The starting design is a nanobody (VHH) modelled against inorganic diphosphatase from Bacteria candidate phyla.

Target sequence: MNYKNIPFGDFEKFNVIIEIPKGSENKYEYDEKLDAVKLQWVFKKGFGFPFDYGFIPQTLAEDNDEVDVFVIAEHSFYPNIVVECKPIGMIDVLDRGEKDNKIIAIPLADPDYSKYESLNDLFFDYKKVFKDFFKELGIQKDKKIEITGFSDKTAAIEYIKESLEKPQ

Starting nanobody: QVQLVESGGGLVQAGGSLRLSCAASGSTSSFDAEGWYRQAPGKQRELVATIILGVYILYADSVKGRFTISRDNAKNTVYLQMNSLKPEDTAVYYCRHIVPGRLGPTDYWGQGTQVTVSS

The two are predicted to dock like this:
């Protein structure tokens, strides 16, 4: 799949290209040279991604990669699936001094999730879940990943806007 | 509608073990969250362990390493294996399940099962 031809969409209805299915203990990452999703890392047994994870096409963050997204959904998606999403908030992240914020989003095609508009609508302690996940991820990959906060939907949209305006 | 029935509570000496069960019945076996809360006398109900979206397990810090949550899909039953029990674990344990829905998520609670840990 050539994601460069996949449009961003709109700030309330943007495309997310899934790389990592919910629950996966494998870290998959799109490799542009292969034009394929590639196995990048295998975590220790019992540690996996809590939610589907991918990126927003046409964006560029400070770390020169696309903006990353966690998609909150009951069922996992396959890699390379394009999911239309709305934002509900953001994890504020610094990776070695560079902003690498993660959007938290809801799939628009799932009517059971239509009422979620903010992080505070989530049925679980999202701060503890993400803090625990990134702490263990940092340990296993020997990386210092710092969560500096959690931001609302408006801040998430502004971050996406900034990432679309950067030179490619 | 979903009904939750807890079992497995009782009296145990410190250092002992108990296994709680929560059998779910009703219109669905698909849950956004499944887990256990507890309430000691005079305290607020607190999270013990939960399975989020079928894959992510979250434990309260006070029970991590001693308690294990698991699910038997065929029996639509969630278990809490409680090892190395302490008097501080004395509480009524409640099963909680969350069902997704177009009008928002719905909480279901069991009636509770007493766990008493003696010195």
């Amino acid at each position: 799949m050539n994601y460069k031809n996949i449009p961003f969409g709109d700030f309330e209805k943007f495309n997310v290209i899934i790389e990592i299915p919910k629950g996966s203990e494998n870290k998959y990452e799109y490799d542009e040279k292969l034009d394929a999703v590639k196995l990048q890392w295998v975590f220790k047994k019992g540690f996996g991604f809590p939610f589907d994870y991918g990126f927003i096409p046409q964006t560029l963050a400070e770390d020169n990669d696309e903006v990353d997204v966690f998609v909150i959904a009951e069922h996992s998606f396959y890699p390379n699936i394009v999911v239309e999403c709305k934002p509900i908030g953001m994890i504020d992240v610094l990776d070695r001094g560079e902003k690498d914020n993660k959007i938290i989003a809801i799939p628009l095609a799932d009517p059971d999730y239509s009422k979620y508009e903010s992080l505070n609508d989530l049925f679980f302690d999202y701060k503890k879940v993400f803090k625990d996940f990134f702490k263990e991820l940092g340990i296993q990959k020997d990386k210092k990943i710092e969560i500096t906060g959690f931001s609302d939907k408006t801040a998430a949209i502004e971050y996406i806007k900034e990432s679309l305006e950067k030179p490619q | 509608q979903v009904q939750l029935v807890e079992s497995g509570g009782g009296l145990v000496q410190a250092g002992g073990s108990l296994r709680l069960s929560c059998a779910a019945s009703g219109s669905t076996s698909s849950f956004d969250a499944e887990g256990w809360y507890r309430q000691a006398p005079g305290k607020q109900r607190e999270l013990v362990a939960t399975i989020i979206l079928g894959v992510y397990i979250l434990y309260a810090d006070s029970v991590k390493g001693r308690f294990t949550i698991s699910r038997d899909n065929a029996k639509n039953t969630v278990y809490l294996q409680m090892n190395s029990l302490k008097p501080e674990d004395t509480a009524v344990y409640y099963c909680r399940h969350i069902v997704p829905g177009r009008l928002g998520p719905t909480d279901y609670w069991g009636q509770g099962t007493q766990v008493t840990v003696s010195s």

All structures and binding outcomes here are computed predictions, not measurements. Numbering runs sequentially along each chain, without an antibody scheme.

The binder's three loops meet at target Phe123, which touches Asp32 and Ala33 of CDR1, Leu53 of CDR2 and Ile98 of CDR3. CDR2 also covers target Lys22, Pro50, Phe124 and Val129, while CDR3 lies along target Pro111, Asp112 and Tyr116. Framework Asp61 forms a salt bridge with target Lys128.

## Design 1: Gly101→Arg and Arg102→His

In CDR3, Gly101 grazes target Asp112 and Arg102 rests on target Pro111. With both replaced, the design ranks far lower than the start, which remains the working design. Arg101 gains a salt bridge to target Asp121, and His102 a hydrogen bond to target Asp112. These favorable-looking contacts do not explain the drop.

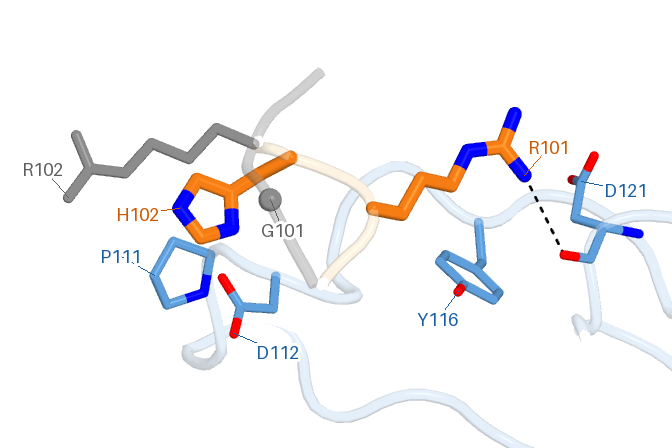
Gly101→Arg and Arg102→His, with old side chains gray, new ones orange, and target Pro111, Asp112, Tyr116 and Asp121 blue. Here and below, any dashes link polar atoms that lie close in one sampled model; a bond that most other predictions lack is treated as absent in the text.

## Design 2: Gly104→Glu

Gly104 of CDR3 lightly brushes target Lys115. With glutamate here, the nanobody is predicted to bind worse. The contact stays marginal and no salt bridge forms, so the loop may give up glycine's conformational freedom for nothing in return.

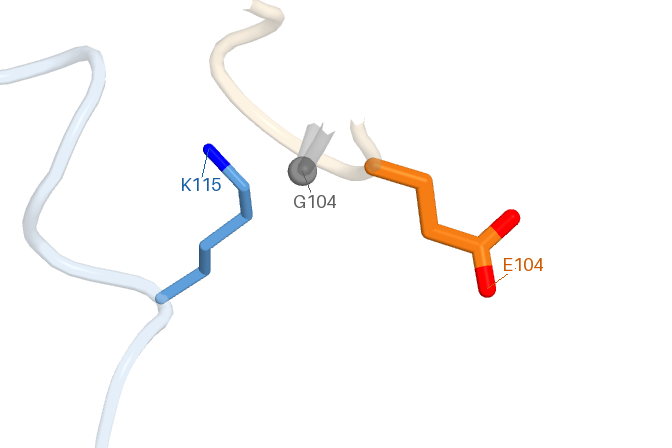
Gly104→Glu beside target Lys115.

## Design 3: Leu53→Met

Leu53 of CDR2 nestles among target Lys22, Phe51, Ala73 and Phe123. Methionine ranks much lower. It keeps a backbone hydrogen bond to target Lys22 but no longer packs against that residue, reaching target Ile72 and Tyr113 instead. Branched leucine probably fits this site better than a longer, more flexible chain.

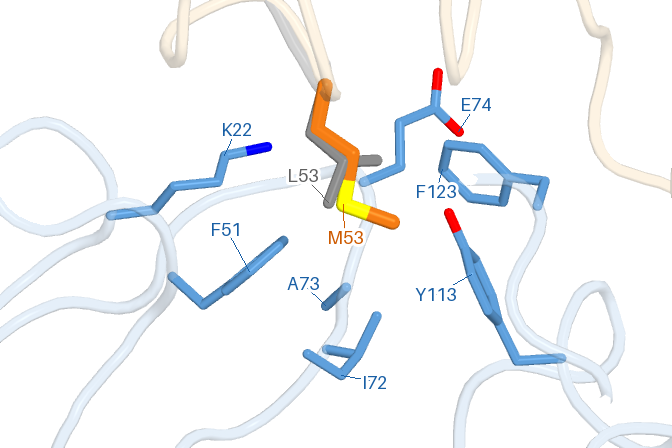
Leu53→Met among target Lys22, Phe51, Ile72, Ala73, Tyr113 and Phe123.

## Design 4: Ser29→Pro

Ser29 of CDR1 has no stable contact with the target. Proline leaves the ranking essentially unchanged and is not kept. It finds no partner either, suggesting that this position contributes little to the interface.

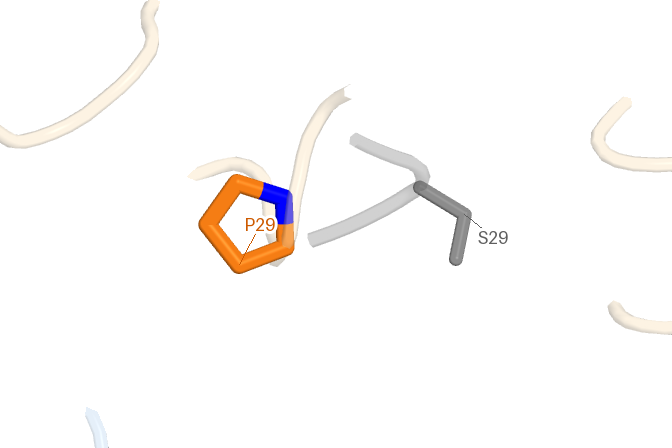
Ser29→Pro, with the old binder overlaid on the new pose and no target residue near enough to draw.

## Design 5: Asp32→Ser

Asp32 of CDR1 touches target Phe123 and hydrogen-bonds to target Tyr113, but sits near the like charge of target Glu74. The serine version ranks higher and becomes the working design. Ser32 retains the Phe123 contact and hydrogen-bonds to Glu74, while binder Ser30 loses its own bond to that glutamate. Replacing a repelling charge with a small hydrogen-bond donor likely accounts for the gain.

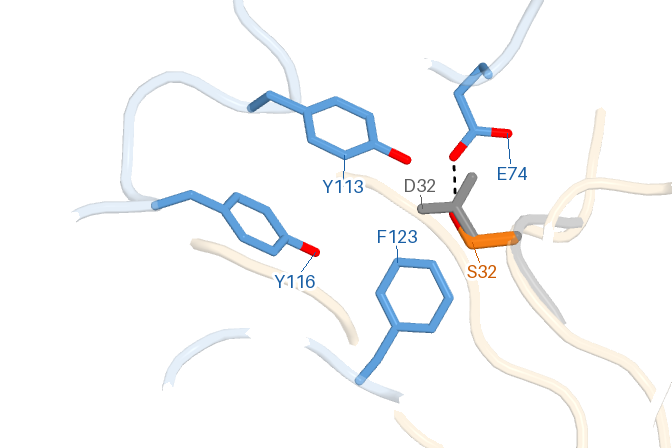
Asp32→Ser with target Glu74, Tyr113, Tyr116 and Phe123.

## Design 6: Tyr56→Gly and Gly101→Ala

Tyr56 of CDR2 lies against target Pro50 and Val129, while Gly101 of CDR3 skims target Asp112. Predicted binding is far worse than for the working design, and the variant cannot be placed reliably on the target. Losing the aromatic ring is a plausible cause, though this pair alone cannot separate the edits.

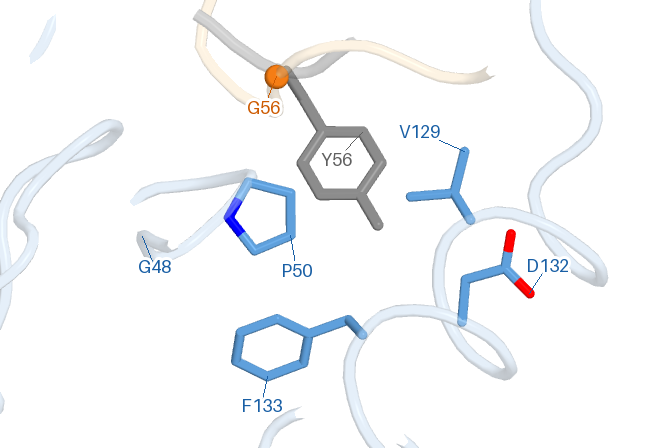
Tyr56→Gly, overlaid on the earlier pose, near target Pro50, Val129 and Phe133.

## Design 7: Pro100→Gly

Pro100 of CDR3 presses against target Glu74 and Asp112. Glycine sends the design far down the ranking. It holds no steady contact, and binder Pro105 also loses its packing against target Tyr116. The proline ring probably both supplies contact surface and holds the loop in shape.

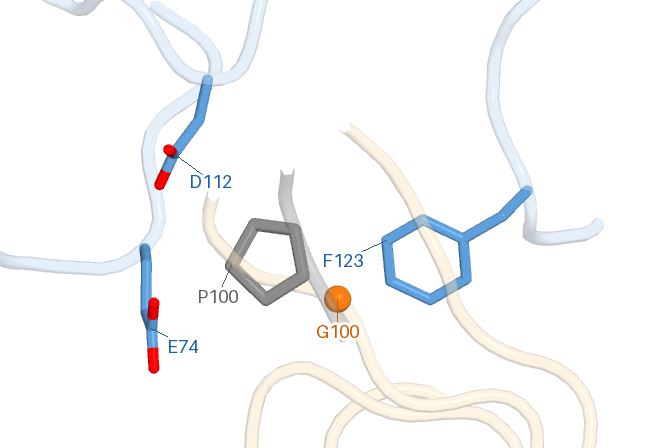
Pro100→Gly with target Glu74, Asp112 and Phe123.

## Design 8: Ser32→Arg and Arg102→Met

Ser32 bonds to target Glu74 and touches target Phe123, while Arg102 leans on target Pro111. The pair of edits is predicted to bind worse. Arg32 loses the hydrogen bond, both new residues make only glancing contacts, and binder Pro100 parts from target Glu74 and Asp112. Arginine may be too bulky at position 32, although its effect is not isolated.

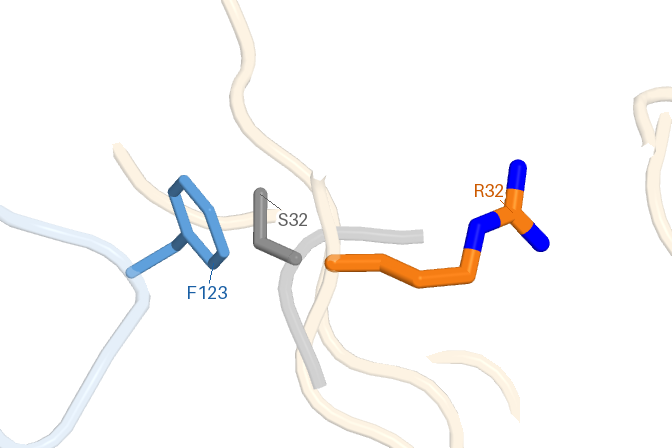
Ser32→Arg near target Phe123, with the old binder overlaid on the new pose.

## Design 9: Phe31→Gly

Phe31 of CDR1 only just reaches target Glu74. Removing its side chain lowers the ranking. Gly31 has no lasting contact, and binder Ser32, Leu53 and Pro100 all lose contacts with Glu74, despite new ones forming with target Tyr113 and Asp112. The ring may act indirectly, by positioning the residues around it.

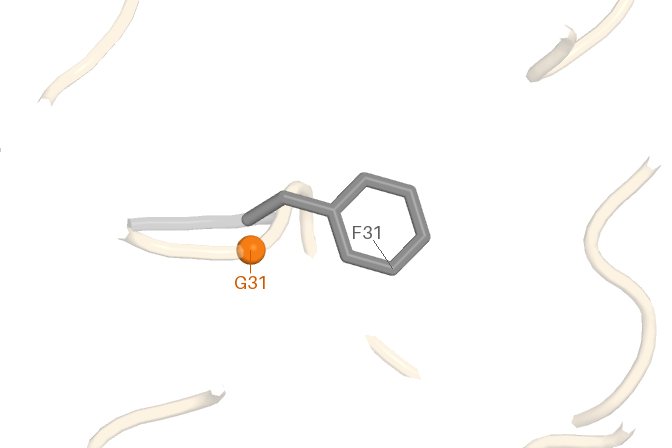
Phe31→Gly, with no target residue close enough to show.

## Design 10: Ile52→Phe and Tyr59→Trp

Within CDR2, Ile52 sits against target Phe124 and Tyr59 grazes target Lys128. Enlarging both gives a design that ranks far lower and has no dependable pose. Crowding near Phe124 is one possibility, but either edit could be responsible.

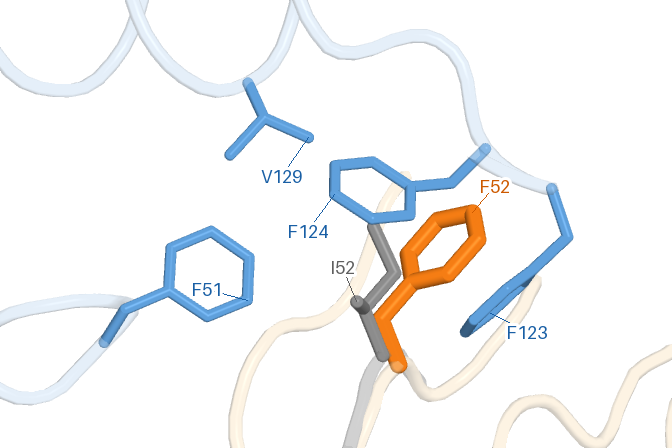
Ile52→Phe with target Phe51, Phe123, Phe124 and Val129.

## Design 11: Tyr56→Gly

The ring that covers target Pro50 and Val129 is now removed with no accompanying edit. Binding is predicted to be far worse, again without a reliable pose. This edit alone is thus enough for a drop like that of design 6, and the tyrosine likely anchors CDR2 on this hydrophobic patch.

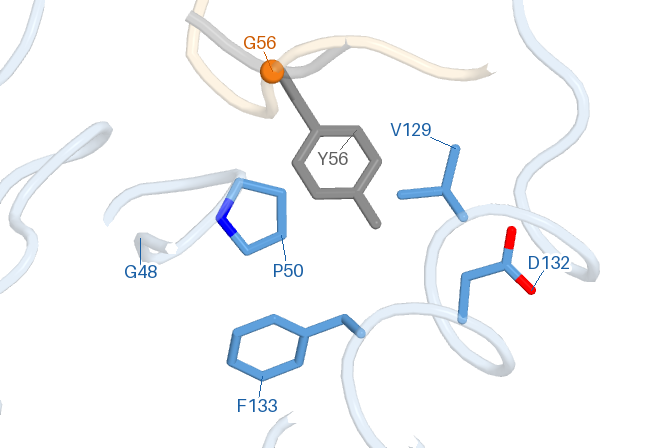
Tyr56→Gly alone, overlaid on the earlier pose, with target Gly48, Pro50, Val129, Asp132 and Phe133.

## Design 12: Pro100→Ile and Gly101→Arg

Pro100 contacts target Glu74 and Asp112, and its neighbor Gly101 brushes the latter. The edited loop ranks below the working design. Ile100 touches target Asp112, Tyr113, Tyr116 and Phe123, while Arg101 scarcely engages. As in design 7, binder Pro105 loses target Tyr116, which fits a shaping role for Pro100, though the arginine may share the blame.

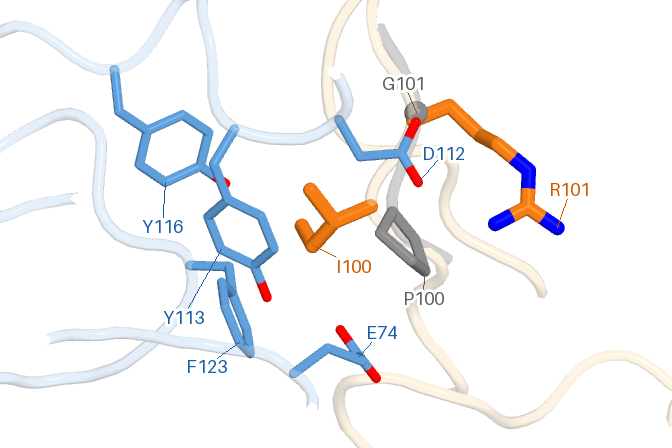
Pro100→Ile and Gly101→Arg with target Glu74, Asp112, Tyr113, Tyr116 and Phe123.

## Design 13: Ser32→Lys

A positive charge replaces the serine that hydrogen-bonds to target Glu74 and touches target Phe123. The result ranks far lower. Lys32 does form a salt bridge with Glu74, but binder Leu53 loses target Ala73, and binder Pro100 loses target Glu74 and Asp112. A long side chain here seems to disturb more packing than the charge pair repays.

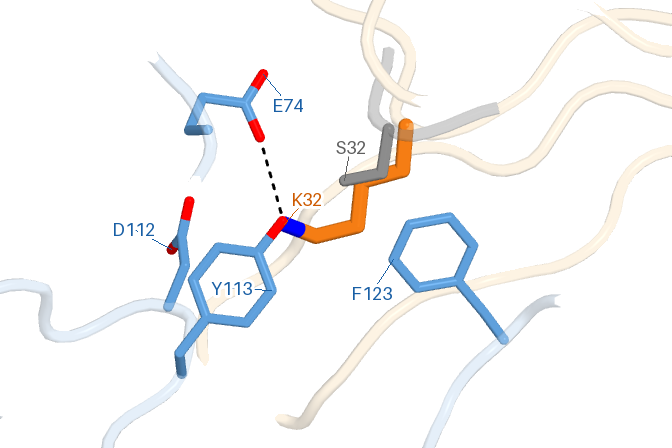
Ser32→Lys with target Glu74, Asp112, Tyr113 and Phe123.

## Design 14: Arg102→Pro

Arg102 of CDR3 rests against target Pro111. Predicted binding is about the same with proline, so the working design keeps arginine. Pro102 merely skims target Pro111, Asp112, Ser114 and Lys115, suggesting that the long charged side chain is dispensable.

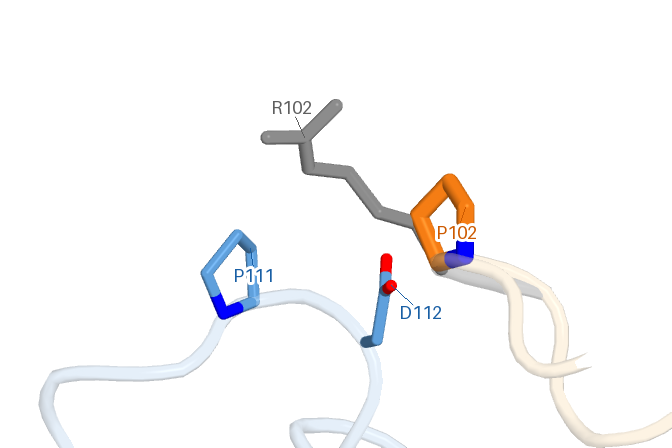
Arg102→Pro beside target Pro111 and Asp112.

## Design 15: Ala33→Leu and Ile98→Val

Ala33 of CDR1 and Ile98 of CDR3 both touch target Phe123. Together the edits rank higher, and both enter the working design. Leu33 spans target Phe123 and Phe124, Val98 stays on Phe123, and binder Arg96 gains a hydrogen bond to that residue's backbone. Binder Asp61 also comes near the like charge of target Asp132. Growing one side chain while trimming the other may improve the fit around the two rings, but neither edit is tested alone.

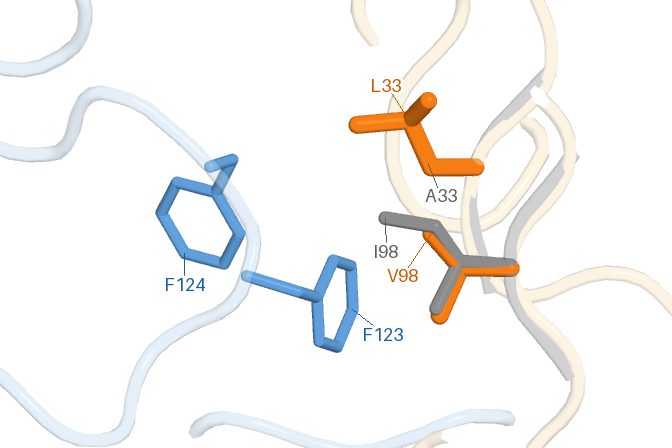
Ala33→Leu and Ile98→Val against target Phe123 and Phe124.

## The resulting nanobody

Design 15 is the best overall. It carries Asp32→Ser, Ala33→Leu and Ile98→Val, ranks far higher than the start, and has a confidently predicted interface.

Final sequence: QVQLVESGGGLVQAGGSLRLSCAASGSTSSFSLEGWYRQAPGKQRELVATIILGVYILYADSVKGRFTISRDNAKNTVYLQMNSLKPEDTAVYYCRHVVPGRLGPTDYWGQGTQVTVSS

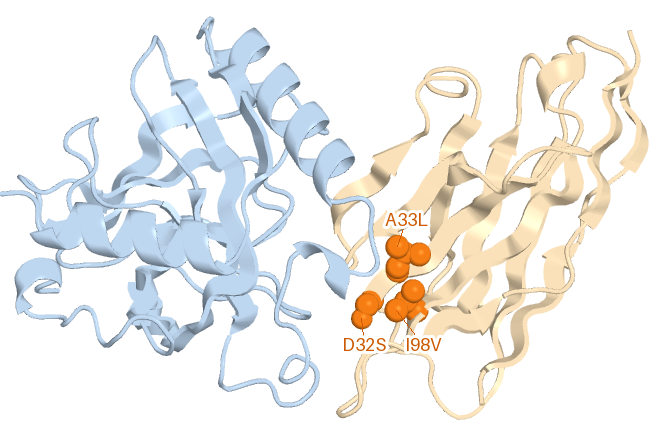
The whole final complex, with the target pale blue, the binder pale orange and side chains that differ from the start as orange spheres.

The predictions favor a binder that fits aliphatic side chains closely around target Phe123 and Phe124, here Leu33, Ile52, Leu53 and Val98, and lays the ring of Tyr56 over target Pro50 and Val129. Beside target Glu74, they prefer a small, neutral hydrogen-bond donor at binder position 32. The binder's Phe31 and Pro100 appear to support the loops, while framework Asp61 and Lys64 pair with target Lys128 and Asp132. Binder positions 29 and 102 tolerate proline without benefit.

The predictions disfavor charged or long side chains at binder position 32, methionine at 53, glutamate at 104, and glycine at 31, 56 or 100. Larger residues at 52, 59 and 101 also call for caution, though they appear only in paired edits. On this target, an added salt bridge is not expected to help if it costs the surrounding packing.